# Side-chain changes in a minibinder against molybdopterin-guanine dinucleotide biosynthesis protein A

The starting design is a 70-residue minibinder that lays two helices against molybdopterin-guanine dinucleotide biosynthesis protein A from Peptostreptococcaceae. All structures and binding outcomes here are computed, not measured.

Target: MLKIDAIDYAIIYDTREQDIFIPQILRKNGIQTIRRKLDTGDYAIQYKGEYMPPVVVERKACLDELIGNMLDNRKDENGNNRFIRELERAKAQGLKVYLLIQDKDYYMKLITGEYRSKVNTKAISGMIISLLAKYPNLHIIAVDRELSPSMVYKVLYYELREKLKDVV

Starting design: SPDDWTEAEYQRRLAAKLRELAARMVDGKLTDEQRAQARAHQVLFFIAVNNGEGRARYRRLRAFLRSLDQ

In silico complex, binder last:
């Protein structure tokens, strides 16, 4: 099984990422990080200072943030809010997007409707279904905030590893 | 059996299975096809719950997750 040396890759986090918890924990665990502007997403991975597999992680602090993004009424001339424009850009660039929701209760809240918005859970669930149908490159991962650094690492490391298997 | 669970127990167990599905999707052991299947199960969960078929969805999730251990 291919194992990539820790010195040979770094997790890139975007210059606009407001929550530095993830980079801090990654560095404490010996994982190299680089702060750099990303066109799309909050996290990416770079191999040997050159190669970046076409995968990013986009972070949301909780389900309520995701819901707010989906319901945002500020739209451009194409009818797209900021969240949708990001997904369209990622799709156009051929990027795989892991939407990381830092909410241990994500699934329970969607099942019970126990979130802040007054929009019922059938409608919210329908919006999520529509996103997943329209963007086959989108993957949703919900975890506790404390597990989010390891999840960012796992997602990006294993996507890199899969791409490198084709070179060996 | 999922049919015998209270609504609260069913909801808690379904949420736990969905968390397990998400963790498996990113643990590096799935093929691209298996990851696509896992993603499809996420979509089908919402559809099934909205149609009152969530307990049947739980069984399908459990079967799929067991199939990943072969």
């Amino acid at each position: 099984m291919l194992k990539i040396d820790a010195i040979d890759y770094a997790i890139i986090y975007d210059t606009r990422e407001q929550d530095i918890f993830i980079p801090q924990i990654l560095r404490k665990n010996g994982i190299q990080t680089i702060r750099r502007k990303l066109d799309t997403g909050d996290y990416a991975i770079q191999y040997k200072g050159e190669y970046m597999p076409p995968v990013v992680v986009e972070r949301k602090a909780c389900l309520d943030e995701l819901i707010g993004n989906m319901l945002d009424n500020r739209k451009d001339e194409n009818g797209n809010n900021r969240f949708i424009r990001e997904l369209e850009r990622a799709k156009a660039q051929g990027l795989k997007v892991y939407l990381l929701i830092q909410d241990k209760d994500y699934y329970m809240k969607l099942i019970t409707g126990e979130y802040r918005s007054k929009v019922n859970t059938k409608a919210i669930s329908g919006m999520i279904i529509s996103l997943l149908a329209k963007y086959p490159n989108l993957h949703i991962i919900a975890v506790d905030r404390e597990l989010s650094p390891s999840m960012v690492y796992k997602v990006l490391y294993y996507e890199l590893r899969e791409k490198l298997k084709d070179v060996v | 059996s999922p049919d015998d669970w209270t609504e609260a127990e069913y909801q808690r167990r379904l949420a736990a299975k969905l968390r397990e599905l998400a963790a498996r999707m990113v643990d590096g052991k799935l093929t691209d096809e298996q990851r696509a299947q896992a993603r499809a199960h996420q979509v089908l969960f919402f559809i099934a719950v909205n149609n009152g078929e969530g307990r049947a969805r739980y069984r399908r999730l459990r079967a799929f997750l067991r199939s990943l251990d072969q």

On the binder's first helix, Q11, L14, A15, L18 and R19 cover a patch formed by target Y107, M108 and I111, while binder V26 meets a separate hydrophobic cluster. On the second helix, R39 and Q42 hydrogen-bond to the target backbone, and F46 rests among target L110, S125, I128 and I129.

Each mutant is made from, and compared with, the baseline: the best design so far.

## V26→A + R39→G

Binder V26 touches target Y98, I141, M151 and V155, and binder R39 hydrogen-bonds to the backbone of target L132, Y135 and L138. Shortening both brings a large predicted loss, with no reliable placement on the target. Lost packing and lost hydrogen bonds could each contribute.

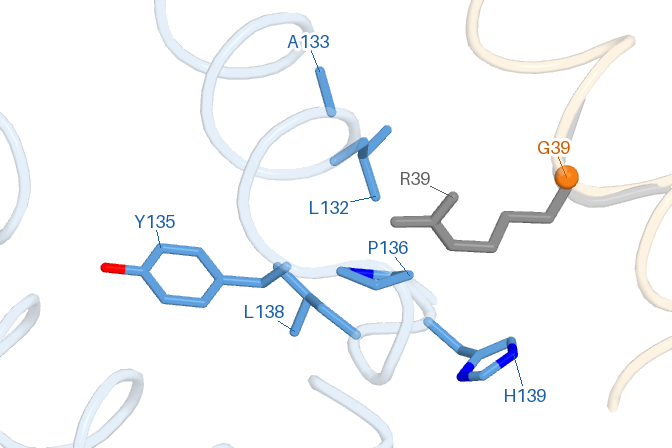
R39→G, overlaid on the baseline pose near target L132, Y135 and L138, with the old side chain gray, the new one orange and target residues blue. These views use one predicted model apiece and draw its polar contacts as dashes; only those that persist from model to model count as bonds in the text.

## A15→K

The small methyl group of binder A15 lies against target Y107 and M108. With lysine there, computed binding goes down sharply. No dependable pose emerges, but a long, charged side chain probably fits badly where the helices approach so closely.

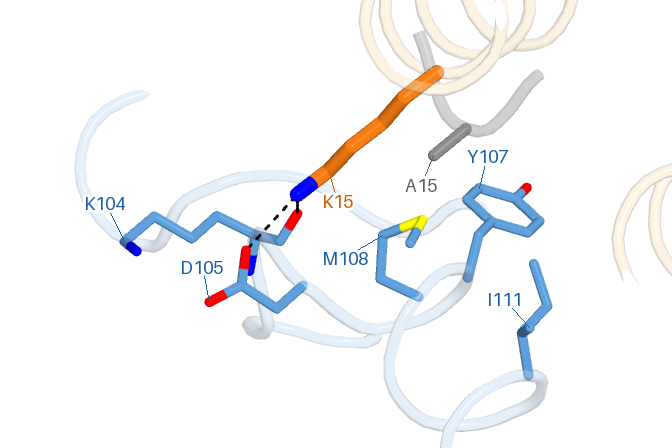
A15→K beside target Y107, M108 and I111.

## L18→V + D32→Y

Binder L18 leans on target Y107, while D32, on the binder's second helix, has no lasting contact. The mutant comes out far behind in the prediction, and its position is uncertain. Valine is shorter and less suited to a helix than leucine, although the new tyrosine may share the blame.

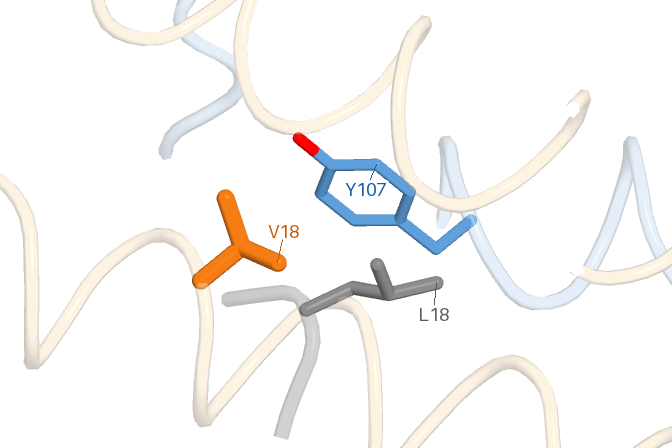
L18→V, overlaid on the baseline pose next to target Y107.

## N50→Y

On the binder's second helix, N50 touches target K122 and hydrogen-bonds to it through the backbone. Tyrosine leaves predicted binding about level, so it is not adopted. It still meets target K122 without the hydrogen bond, perhaps an even trade.

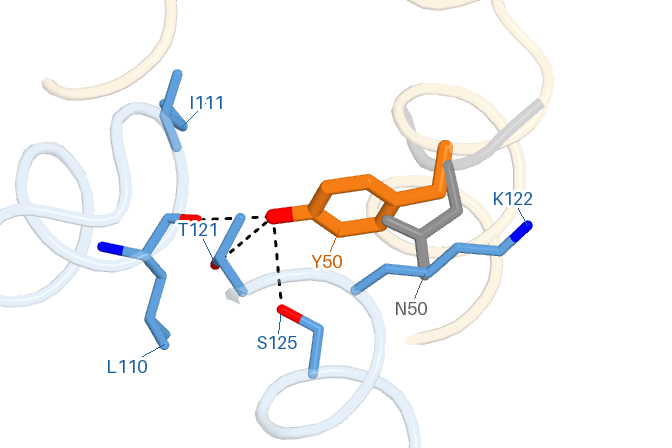
N50→Y near target T121, K122 and S125.

## R39→H

Besides its backbone bonds, binder R39 lies along target L132, P136 and H139. The histidine mutant is a much poorer predicted binder and cannot be placed reliably. The ring likely lacks the reach and the spread of hydrogen-bond donors that arginine offers to backbone carbonyls.

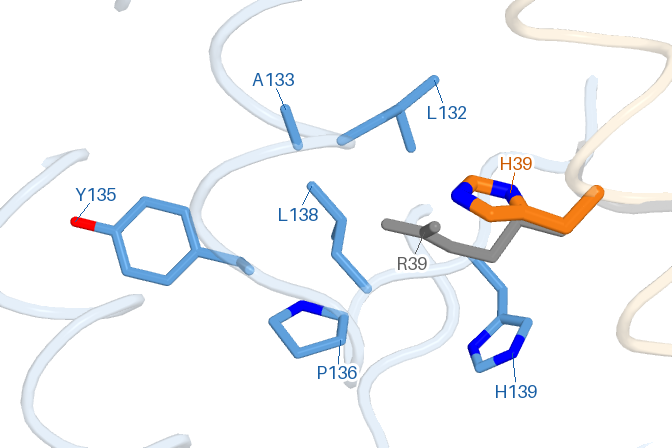
R39→H, overlaid on the baseline pose by target L132, P136 and H139.

## I47→L

Binder I47 contacts target I129 from the second helix. Swapping it for leucine makes no clear difference to computed binding, and isoleucine stays. Leucine touches the same residue, suggesting that either branching pattern serves.

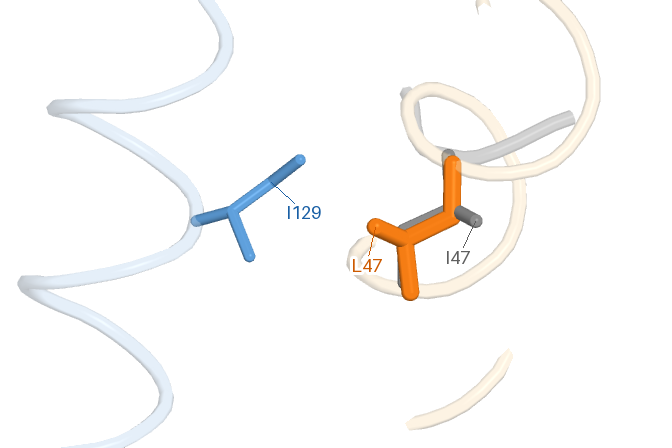
I47→L beside target I129.

## L18→V + R39→F

These changes replace the binder leucine on target Y107 and the arginine bonded to the target backbone. The predicted loss is large, with no trustworthy pose. Both helices may lose their grip, but this pair cannot apportion the effect.

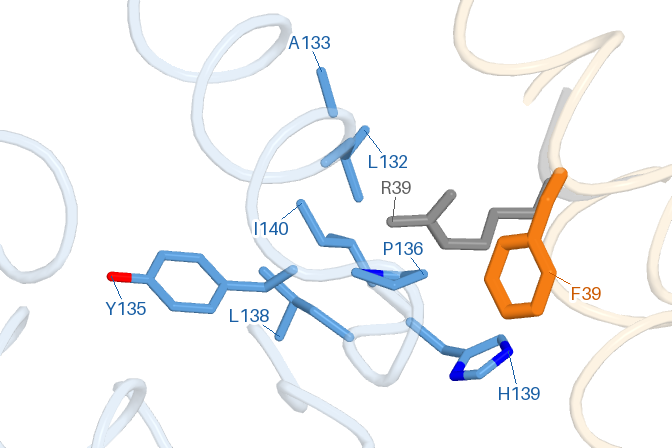
R39→F from the double mutant, overlaid on the baseline pose near target L132, L138 and I140.

## R39→F

Here phenylalanine alone replaces binder R39, the partner of target L132, Y135 and L138. Computed binding again falls steeply, and the placement is unresolved. This change is enough by itself, presumably because a phenyl ring supplies bulk without hydrogen bonds.

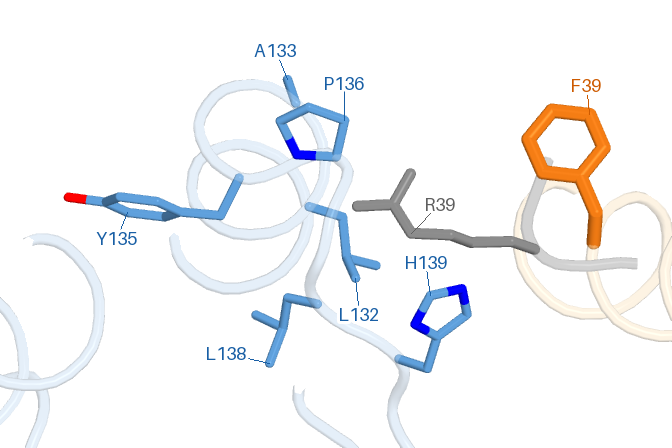
R39→F, overlaid on the baseline pose among target L132, Y135 and L138.

## R39→V

Binder R39 reaches the end of a target helix at L132 and the loop beyond it. Valine puts the design far behind in the prediction, without a settled pose. A short, nonpolar side chain would leave those backbone carbonyls without their binder partner.

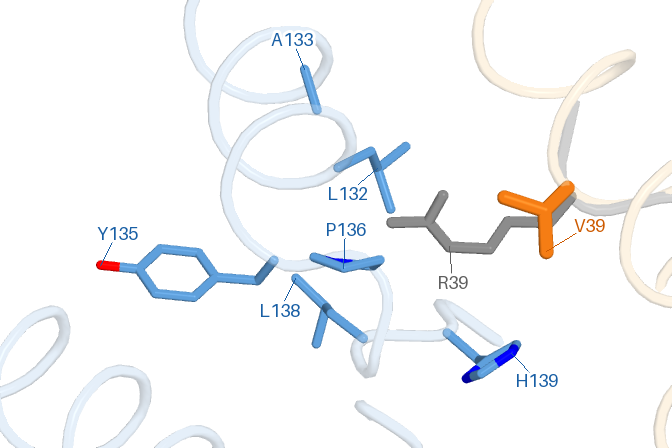
R39→V, overlaid on the baseline pose facing target L132, Y135 and P136.

## V26→A

This mutant trims only binder V26, which nestles among target Y98, I141, M151 and V155. It is a far poorer predicted binder. No convincing complex is available to inspect, but alanine probably leaves this hydrophobic cluster underfilled.

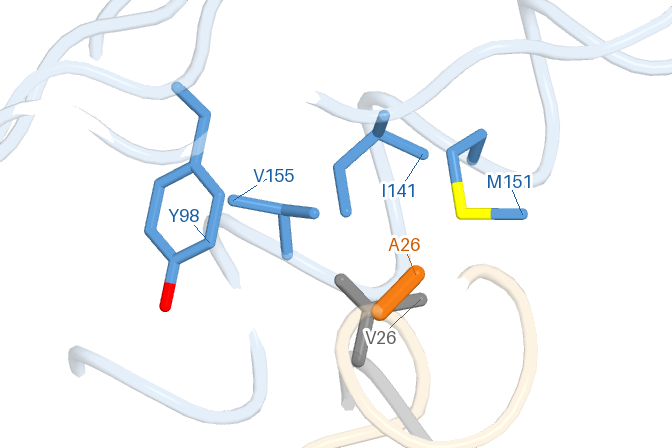
V26→A, overlaid on the baseline pose amid target Y98, I141, M151 and V155.

## L18→M

Methionine replaces binder L18 against target Y107. The mutant comes out ahead in the prediction and becomes the baseline.

M18 keeps that contact, but the binder shifts. Its R12 now meets target M108, and its R19 leaves target Y107 for K104 and a salt bridge with target D144. Binder Q11 loses target M108, and binder L14 loses target I111. A flexible, unbranched side chain may let the helix settle in a way that leucine and valine do not.

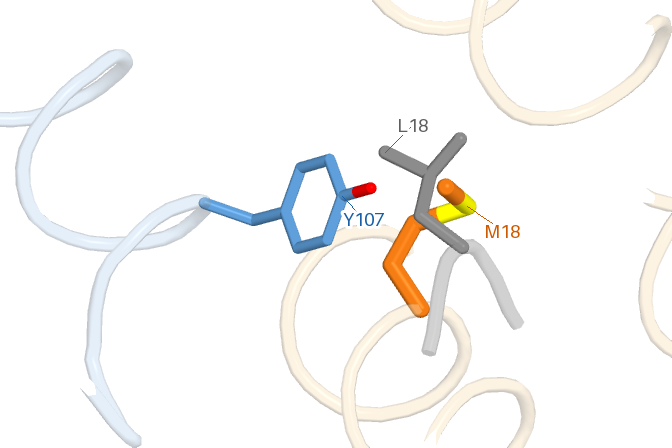
L18→M against target Y107.

## R12→Y + A15→L

In this baseline, binder R12 touches target M108, and binder A15 touches target Y107 and M108. Together the changes cause a large predicted loss. Y12 finds no steady partner, while L15 keeps alanine's neighbours in a shifted pose that lacks the salt bridge to target D144. Extra bulk at position 15 may displace the helix, consistent with the lysine result, though neither change is isolated.

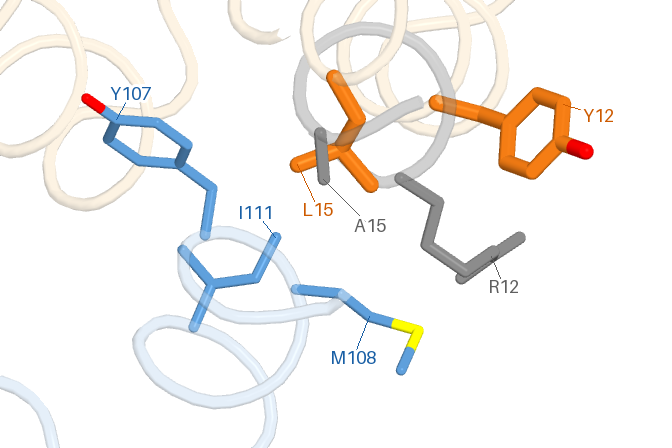
R12→Y + A15→L with target Y107, M108 and I111.

## R12→E + R39→K

Binder R12 rests on target M108, and binder R39 now hydrogen-bonds to target H139 and the backbone of target L138. Computed binding goes down with this pair.

E12 only grazes target M108, whereas K39 bonds to the backbone of target L132, Y135, P136 and L138. The pose moves, and binder R19 loses its salt bridge. Lysine appears able to imitate arginine's bonding, so the loss could stem from either change.

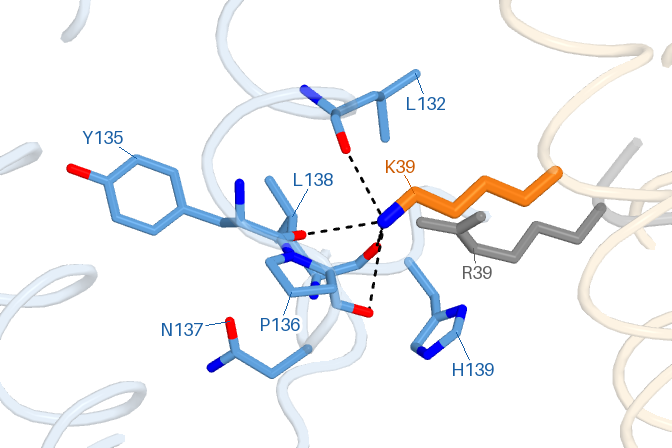
R39→K near target L132, Y135, P136 and L138.

## R35→M

Binder R35, on the second helix, starts out near the like-charged target K96, but in the current baseline it hydrogen-bonds to target Y98 and forms a salt bridge with target E159. Methionine gives a large predicted gain and joins M18 in the baseline.

M35 lies against target H139. Binder M25 and V26 gain contact with target I141, and V26 also with target V155, while a few other first-helix contacts lapse. Better hydrophobic packing seems to outweigh polar bonds for which water can compete.

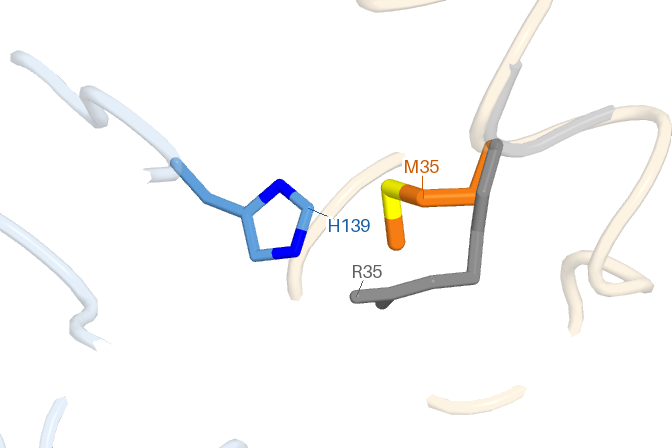
R35→M by target H139, with the previous binder overlaid on the new pose.

## Q11→I

Binder Q11, on the first helix, only brushes target I111. With isoleucine, the design is a much poorer predicted binder. The new side chain does pack against target I111, so the contacts do not explain the loss.

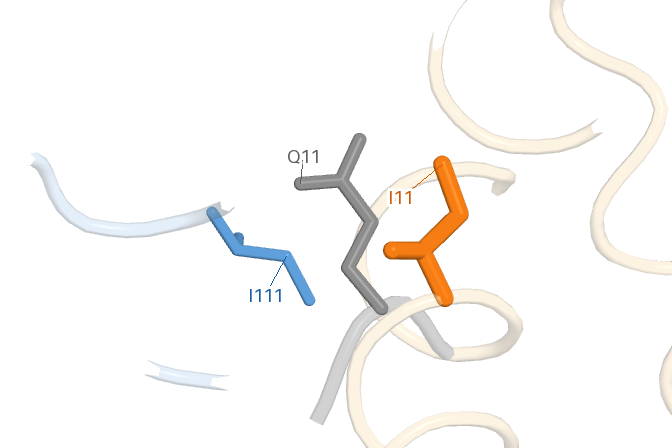
Q11→I next to target I111.

## A22→D + D27→S

Binder A22 sits at the edge of contact with target I141 and A142, and D27, in the binder's loop, skims target K154 and Y158. Computed binding goes up, and both changes are carried forward.

D22 hydrogen-bonds to target Y107 and the backbone of target A142, and packs against target Y107 and I141. S27 stays marginal, near target Y158. Binder Q11 and V26 regain target M108 and Y98, respectively. Aspartate's new bonds are a plausible cause, but neither change is tested alone.

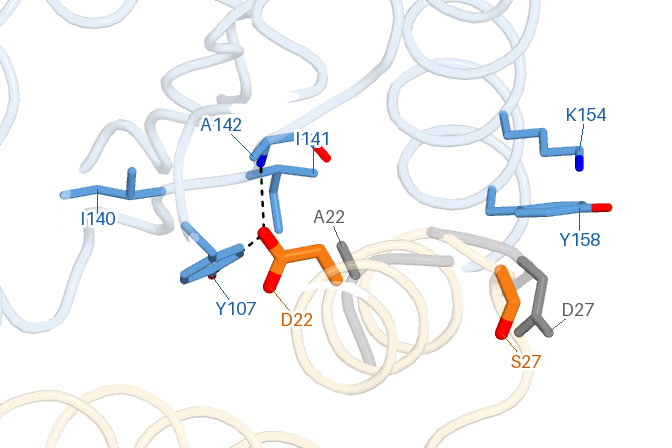
A22→D + D27→S with target Y107, I141, A142, K154 and Y158.

## R39→N

In this baseline, binder R39 bonds to the backbone of target L132, Y135 and L138. The asparagine mutant comes out far behind in the prediction. N39 hydrogen-bonds only to target H139, suggesting that polarity without length cannot serve this backbone site.

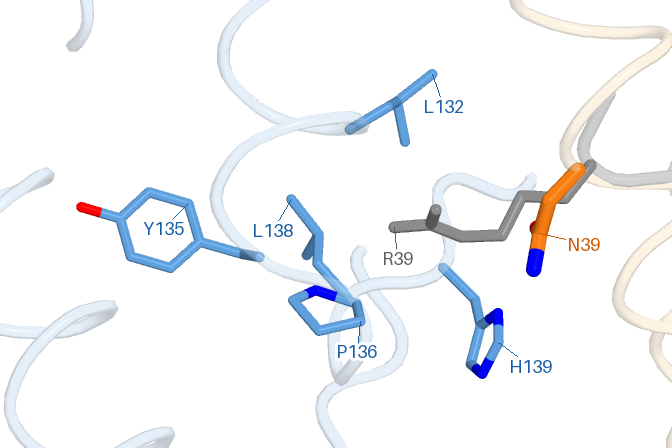
R39→N among target L132, Y135, L138 and H139.

## V49→S

Binder V49 covers target I111 from the second helix. Serine brings a predicted loss, so valine stays. S49 holds no steady contact. Binder Q42 loses its bond to target Y107 and binder V43 leaves target I129 and L132, although binder F45 gains target L110. Removing a nonpolar support may loosen the helix more widely.

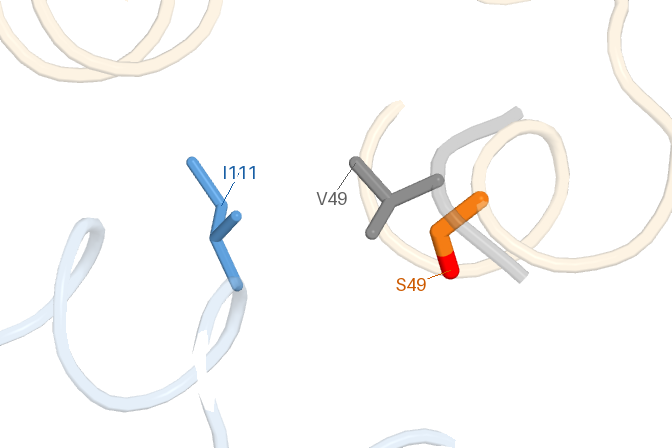
V49→S beside target I111.

## L18→M + A22→D + D27→S + R35→M

The best design overall carries these four changes and is a far better predicted binder than the start, with a confidently modelled interface.

Final design: SPDDWTEAEYQRRLAAKMRELDARMVSGKLTDEQMAQARAHQVLFFIAVNNGEGRARYRRLRAFLRSLDQ

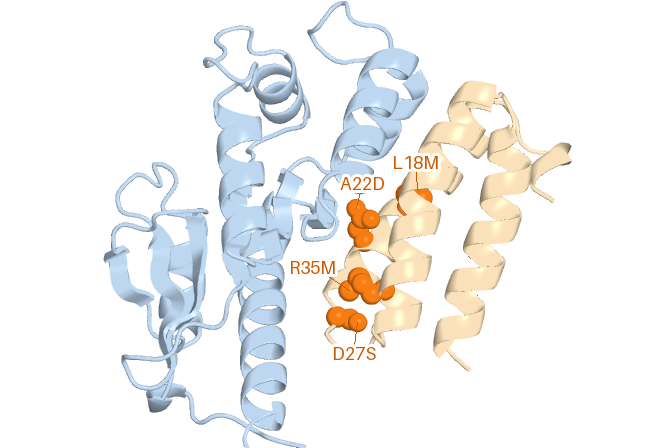
The final complex, with the target pale blue, the binder pale orange and side chains that differ from the start as orange spheres.

## What the target wants from a binder

The predictions favor a long hydrogen-bond donor, arginine, at binder position 39, facing the backbone of target L132, Y135 and L138. Histidine, phenylalanine, valine and asparagine each cost heavily in computed binding, and lysine is untested alone. Binder position 26 needs enough nonpolar bulk, valine over alanine, for target Y98, I141, M151 and V155.

Around target Y107, M108 and I111, the favored binder has a small A15, a flexible M18 and a nonpolar V49. Its D22, favored together with S27, adds hydrogen bonds to target Y107 and A142. Methionine is strongly preferred to arginine at binder position 35, possibly for its effect on neighbouring packing, since it is not among the final design's steady contacts. Binder Q42 and F46 hold the same contacts in the starting and final designs but are untested, while I47→L and N50→Y are tolerated.

The predictions argue against bulk at binder position 15, serine at 49 and isoleucine at 11, where an added hydrophobic contact comes with a large predicted loss.